Researcher: What surface of the target does this nanobody cover?

Modeller: It covers a stretch of helix and the neighbouring strands of YoeB, a putative bacterial mRNA interferase. All structures and outcomes here are computed predictions, with no experimental check.

Researcher: Here are the sequences, each numbered sequentially, without an antibody numbering scheme.

Target: MPALQIAFSKTGWKQFQELMALDRKLFTRAMDLIDVAARDPFGGIGKPEPLKHQLAGCWSRRINERHRLVYRVDGNDLVVLACLYHYGDDH

Starting nanobody: QVQLVETGGGLVQAGGSLRLSCAASGNIFSLYLMGWYRQAPGKQRELVAAIMKNGNRVYADSVQGRFTISRDNAKNAVYLQMNSLTPEDTAVYFCNAIYKRSPDTDYIYMYWGQGTQVTVSS

Co-folded model of the target and the binder:
């Protein structure tokens, strides 16, 4: 299968910019995870896990101890929904 | 569909300079970011430099002071001036663009160029 097209929700794009400004090593890690997920949304590095409840259909991959890449497949798009931990995300 | 056209790669002696160019064309409503990444054999792709719509620039530590990114909004183009090149700068350099396709879409898209080889000989 060809790789999915990488896309961001509004929130995902905002957090991606924040991550770039915060820490370049974590930003590079996030890009690696996005590239892998675009080629294989459900396998590969970062311990991909399906999410539950209101996030059913979404997946996460670990960027580090705090931050996770949250994404879903939408047609031919891999849609990045989040990449930074924020207060209130502990549910 | 968006197209990225990369030019300016090649072979150069250590201490020399190159200028990379990348122009974006196609279905672009708003161009938020253009940047350059590089990938040496056996290594992961790493950020070299990026420039945002608001003019903010980011550089990797290894290129700070030697490389300069700029953009020409009228041409939807980005340029990377690379000075004081060393063999460690040898890599395939990829242009990328982050853009919105229309005012009505909720999604912001990222696209990669095919890359241009830069080789720095000692």
């Amino acid at each position: 299968m060809p790789a999915l097209q990488i896309a961001f929700s509004k929130t995902g794009w905002k957090q991606f910019q924040e991550l770039m400004a915060l820490d370049r090593k974590l930003f590079t890690r996030a890009m690696d995870l996005i590239d892998v997920a675009a080629r294989d949304p459900f396998g590969g590095i970062g311990k991909p896990e399906p999410l539950k409840h209101q996030l059913a259909g979404c997946w996460s991959r670990r960027i580090n101890e705090r931050h996770r890449l949250v994404y879903r497949v939408d047609g031919n798009d891999l849609v990045v929904l989040a990449c930074l931990y924020h207060y209130g995300d502990d549910h | 569909q968006v197209q990225l056209v990369e030019t300016g790669g090649g072979l150069v002696q250590a201490g020399g300079s190159l200028r990379l160019s990348c122009a974006a064309s196609g279905n672009i409503f708003s161009l938020y970011l253009m940047g350059w990444y590089r990938q040496a054999p056996g290594k992961q792709r790493e950020l070299v430099a990026a420039i945002m719509k608001n003019g903010n620039r980011v550089y990797a530590d290894s290129v700070q002071g030697r490389f300069t990114i700029s953009r020409d909004n009228a041409k939807n183009a980005v340029y990377l001036q690379m000075n004081s090149l060393t063999p460690e700068d040898t890599a395939v350099y990829f242009c990328n663009a982050i853009y919105k396709r229309s005012p009505d879409t909720d999604y912001i898209y990222m696209y990669w160029g095919q890359g241009t080889q830069v080789t720095v000989s000692s």

How do they meet?

Modeller: The binder's CDR3 runs along the target strand carrying Q5 to F8, pairing backbone to backbone, and reaches target R72, D74, D77 and V79. The target's helices offer W13, F16, M20, R24, F27 and M31 to the CDRs and framework. Each variant is compared with the parent, meaning the best design up to that point.

Researcher: Tell me what Y109L, in CDR3, does to predicted affinity.

Modeller: It lowers it sharply. The tyrosine lies against target Q5, A7 and D77 and hydrogen-bonds to D77, whereas leucine keeps only A7. A shorter, branched side chain probably cannot cover this strand surface as a flat ring does.

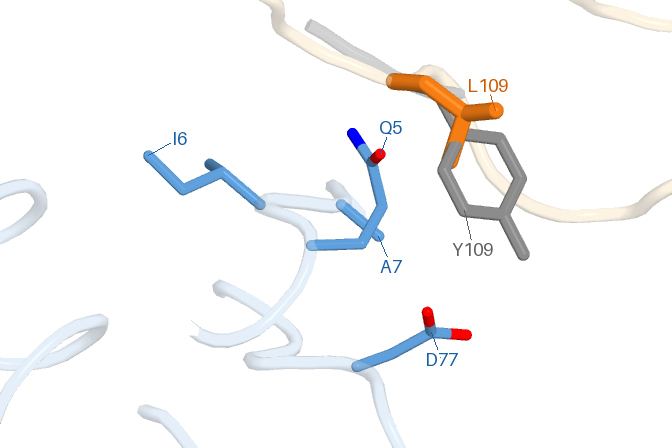
Y109L beside target Q5, I6, A7 and D77, with the old side chain gray, the new one orange and target residues blue. Throughout, dashed lines are the polar contacts of just the one model drawn; the discussion ignores those that don't recur across predictions.

Researcher: Might the variant with Y107T and I108L, both in CDR3, be expected to bind more poorly?

Modeller: Yes, poorer binding is expected. Binder Y107 rests on target A7 and V79 and hydrogen-bonds to R72 and D74; threonine only grazes A7 and F8. L108 keeps the isoleucine's backbone pairing with target F8 and its contact with W13, and binder D106 gains contact with target K10. The lost reach at 107 is the likelier cost, though this pair cannot establish that.

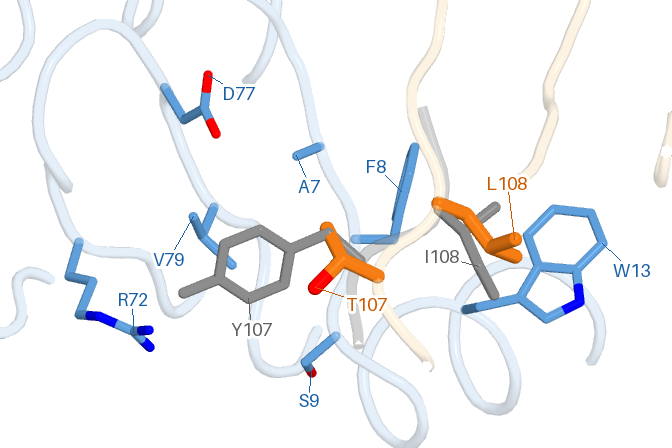
Y107T and I108L, with target A7, F8, W13, R72 and V79.

Researcher: Are Y32F and L33G, together in CDR1, an upgrade?

Modeller: Yes, a predicted upgrade, and this variant becomes the parent. Binder Y32 sits against target W13, and L33 against W13 and M20. Afterwards, phenylalanine only brushes W13 and glycine has no lasting contact. Lost contacts don't explain a gain. Removing bulk may let neighbouring residues settle, but neither mutation can take the credit alone.

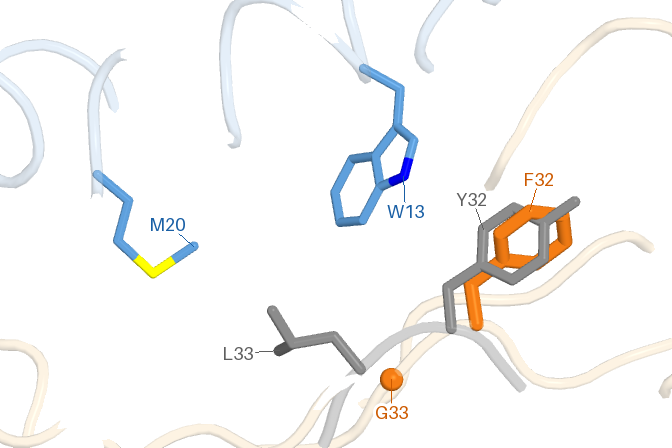
Y32F and L33G, with target W13 and M20.

Researcher: What happens to binding in the variant with Y107E and I108S?

Modeller: It likely drops steeply, and the complex can no longer be placed reliably, so there are no new contacts to read. In the parent, Y107 hydrogen-bonds to target R72 and D74, and I108 leans on target W13. Plausibly, glutamate is unwelcome near the acidic D74, and serine offers little to the tryptophan ring.

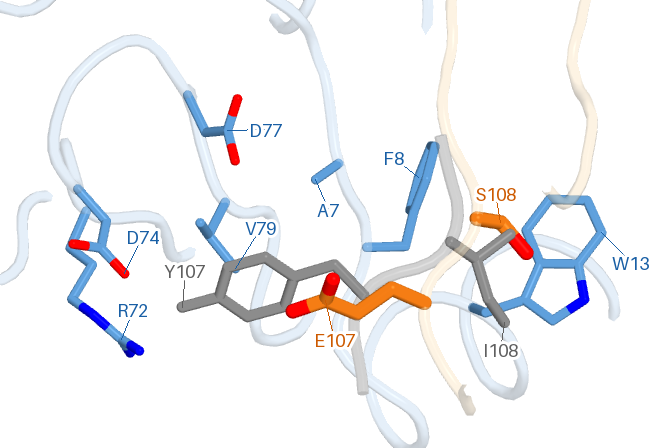
Y107E and I108S, with target F8, W13, R72, D74 and D77.

Researcher: Weaker or stronger: the binder with I108L alone?

Modeller: Stronger, by prediction, and it joins Y32F and L33G in the parent. Both side chains touch target W13, with the backbone paired to F8. Elsewhere, binder Q44 gains contact with target T28 and binder M52 with target Q17, while Y107 stops resting against target A7 and D74. Leucine branches farther from the backbone, which may seat the loop better. This also points to Y107T as the earlier liability, although the parent differed then.

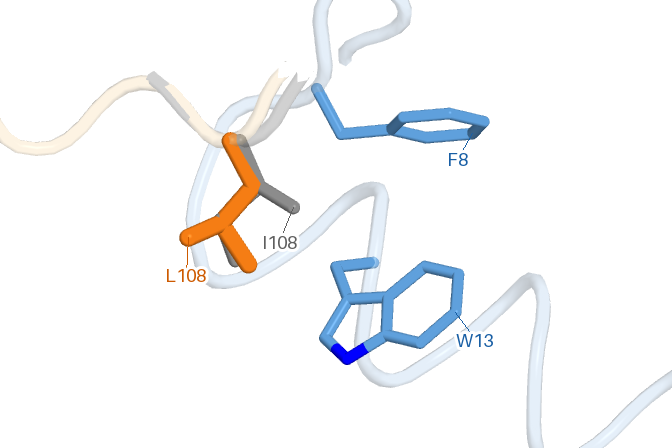
I108L, with target F8 and W13.

Researcher: Would L108T make the binder better?

Modeller: Probably not; it looks far worse. Threonine keeps the pairing with target F8 and still touches W13. Binder Y37 and Y107 gain contact with target M31 and A7 respectively, but binder L47 loses target M20 and M52 loses Q17. I infer that W13 favors a larger, fully nonpolar neighbour.

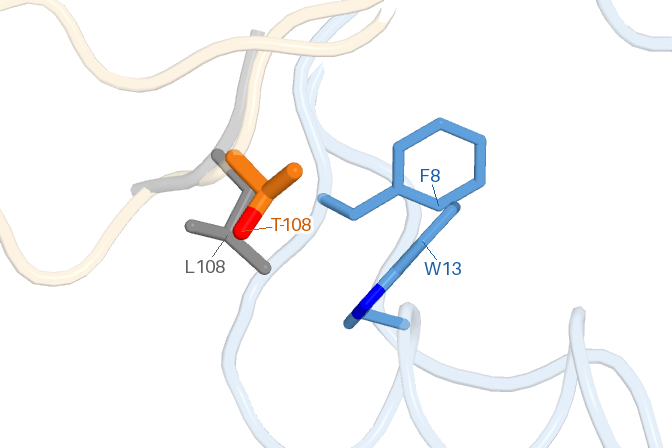
L108T, with target F8 and W13.

Researcher: Tell me what V58W in CDR2, with D106M in CDR3, does to predicted affinity.

Modeller: It lowers it. Tryptophan keeps the valine's contact with target M20 and adds R24, and binder D61 gains a salt bridge to R24. However, binder M52 loses target Q17 and M20, and Y37 loses target F27. Aspartate at 106 lies against the positive target K10, while methionine merely skims F8, S9 and K10. Either crowding at 58 or the lost charge could be responsible.

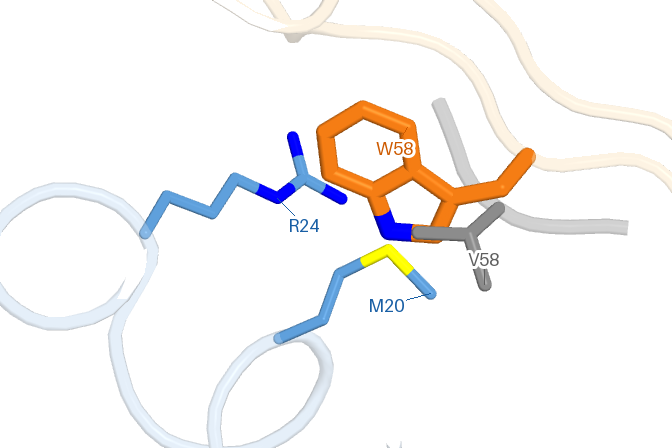
V58W, with target M20 and R24.

Researcher: Might the variant with Y109V and M110F, in CDR3, be expected to bind more poorly?

Modeller: Yes, much poorer binding is expected. Valine retains only target Q5, giving up A7 and D77. Methionine at 110 nestles among target I6, F8, F16 and M31; phenylalanine keeps the backbone bonds to Q5 and I6 but loses F16. Binder M52 also leaves target Q17 and M20, while R101 gains a salt bridge to target D77. Losing the ring at 109 echoes Y109L, though a rigid ring at 110 may also fit badly.

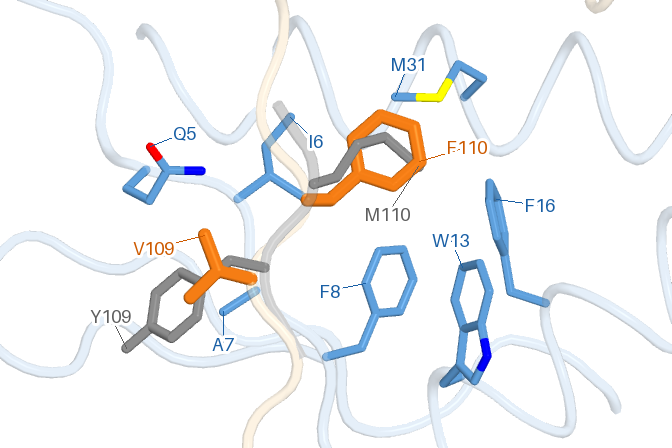
Y109V and M110F, with target Q5, I6, A7, F8, F16 and M31.

Researcher: Is F32T an upgrade?

Modeller: No, a predicted downgrade. Neither residue holds a steady contact with the target in this background, so the contacts offer no explanation. The ring may support the binder's own loops.

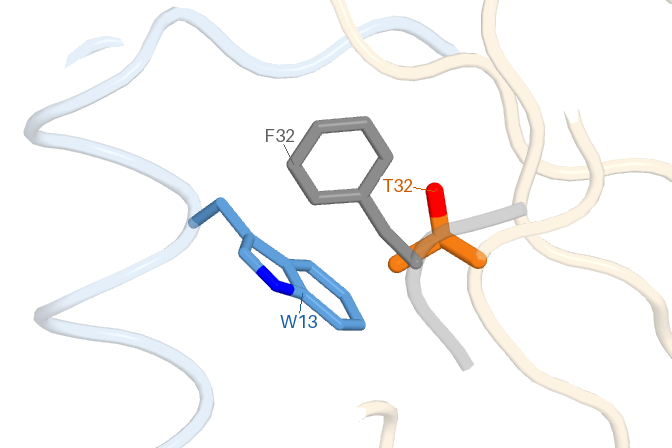
F32T, with target W13.

Researcher: What happens to binding with F32I plus I98L, in CDR3?

Modeller: It likely falls a long way. Position 32 stays off the target, and 98 touches target W13 either way. The losses lie elsewhere: binder M52 leaves target Q17 and M20, and M110 leaves target F16. The pair may reshape the binding face indirectly, but their shares cannot be separated.

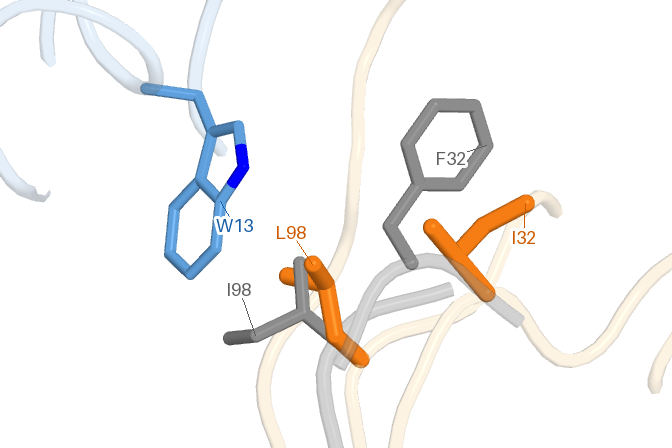
F32I and I98L, with target W13.

Researcher: Weaker or stronger: the binder with Y107L?

Modeller: Neither; predicted binding is about the same, and the parent stays. Leucine gives up the hydrogen bonds to target R72 and D74 and only lightly meets F8, S9, D77 and V79. Binder M52 loses target Q17 too. Those interactions therefore appear dispensable in this variant.

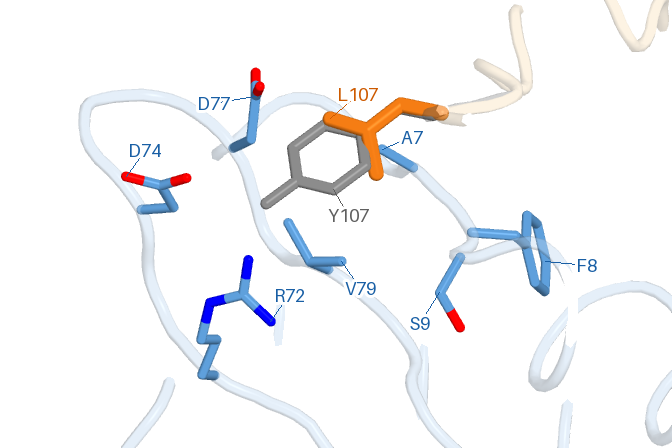
Y107L, with target F8, S9, R72, D74, D77 and V79.

Researcher: Would Y107F make the binder better?

Modeller: Probably not; it looks worse. Phenylalanine keeps target V79 and adds S9, but cannot hydrogen-bond to R72 or D74. Since leucine does without those bonds, their loss is not the whole explanation. Perhaps a rigid ring suits this charged patch only with its hydroxyl, while leucine can adjust.

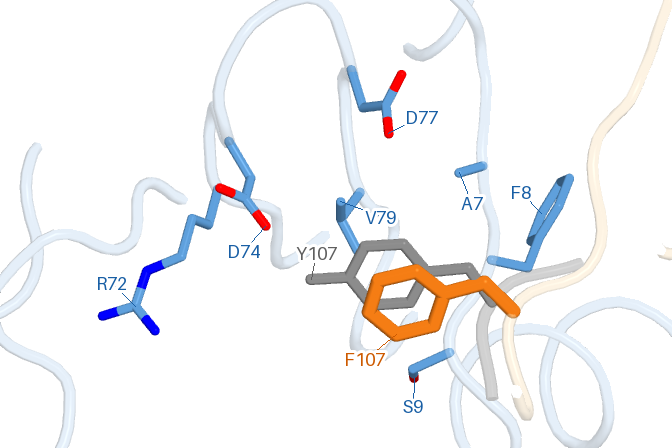
Y107F, with target S9, R72, D74 and V79.

Researcher: Tell me what Y107E alone does to predicted affinity.

Modeller: It lowers it greatly. The tyrosine's hydrogen bonds and its contact with target V79 give way to a negative charge close to target D74 and D77. Repulsion probably outweighs any attraction to R72.

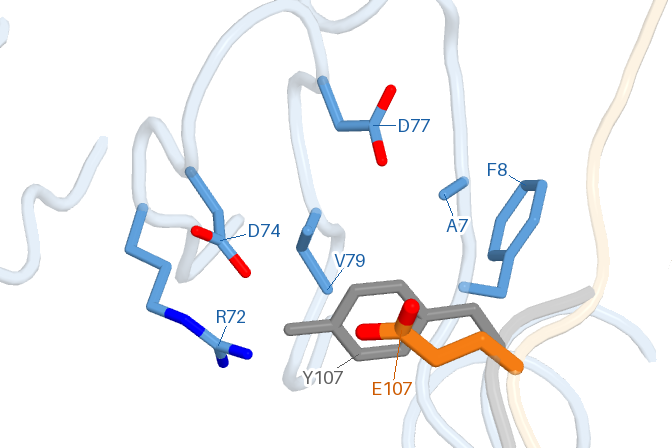
Y107E, with target R72, D74, D77 and V79.

Researcher: Might the Y109F variant be expected to bind more poorly?

Modeller: No; binding should be similar, so tyrosine stays. Phenylalanine loses target D77, hydrogen bond included, but still covers Q5 and A7. Set beside Y109L, this suggests that the ring matters much more than the hydroxyl.

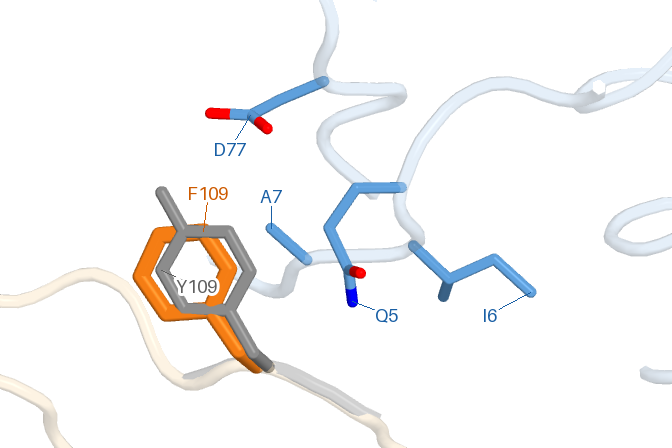
Y109F, with target Q5, A7 and D77.

Researcher: Are A50Q and Y59W, together in CDR2, an upgrade?

Modeller: No, a predicted downgrade. Alanine is just within reach of target M20, and glutamine only grazes Q17 and M20. Position 59 hydrogen-bonds to target R24 through its backbone, which tryptophan preserves. Meanwhile, binder L47 loses target M20 and M52 loses Q17. The added bulk may displace neighbours without contributing much itself.

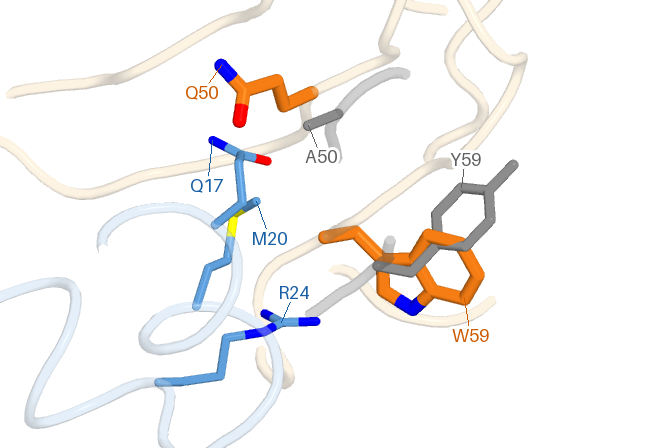
A50Q and Y59W, with target Q17, M20 and R24.

Researcher: What happens to binding in the V58Q variant?

Modeller: It likely stays put, and valine is kept. Glutamine retains target M20, adds A21 and hydrogen-bonds to R24, while binder A50 also settles against M20. The new bond may only repay the cost of taking polar groups out of water.

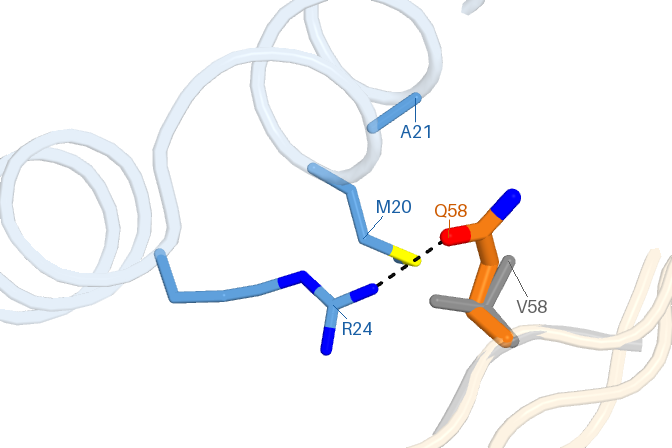
V58Q, with target M20, A21 and R24.

Researcher: Weaker or stronger: the binder with R101I, in CDR3?

Modeller: Neither, as modelled, so it is not carried forward. Arginine only brushes target Q5 in this parent, and isoleucine makes no persistent contact. Binder A50 gains target M20 and Y107 gains target D74, with no evident benefit. Position 101 seems peripheral.

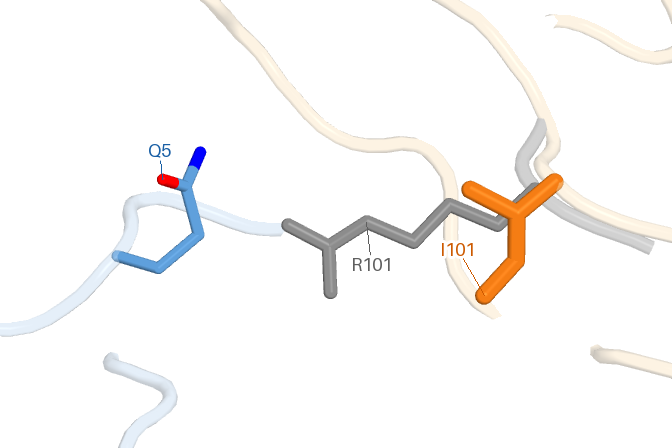
R101I, with target Q5.

Researcher: Which design comes out best overall?

Modeller: The one carrying Y32F, L33G and I108L. It is predicted to bind far better than the starting nanobody, with a confidently modelled interface.

Final nanobody: QVQLVETGGGLVQAGGSLRLSCAASGNIFSLFGMGWYRQAPGKQRELVAAIMKNGNRVYADSVQGRFTISRDNAKNAVYLQMNSLTPEDTAVYFCNAIYKRSPDTDYLYMYWGQGTQVTVSS

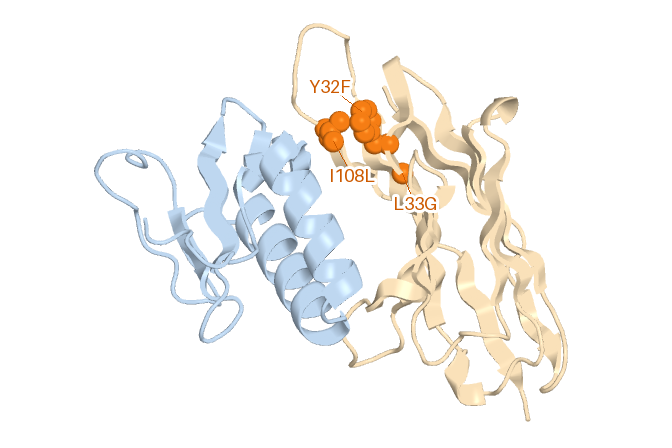
The whole final complex, with the target pale blue, the binder pale orange and the side chains that differ from the start as orange spheres.

Researcher: What does this target want from a binder?

Modeller: The predictions favor a CDR3 that pairs with the target backbone at I6 and F8 and presents well-fitted side chains. That means leucine at 108 against target W13 and an aromatic ring at 109 over Q5 and A7. The best design keeps methionine at 110 among target I6, F8, F16 and M31. At 107, tyrosine or leucine serves.

On the helices, the favored design sets binder L47, M52 and V58 around target M20, Y37 against F27, I98 against W13 and W112 against M31. Glutamine is also tolerated at 58. In CDR1, the predictions favor phenylalanine at 32 together with glycine at 33, though neither grips the target.

They disfavor glutamate at 107 near target D74 and D77, phenylalanine at that same position, threonine at 108 or 32, and loss of the ring at 109. Bulkier CDR2 residues also warrant caution, though the unfavorable cases all involve paired mutations. Extra contacts or hydrogen bonds alone do not reliably improve predicted binding.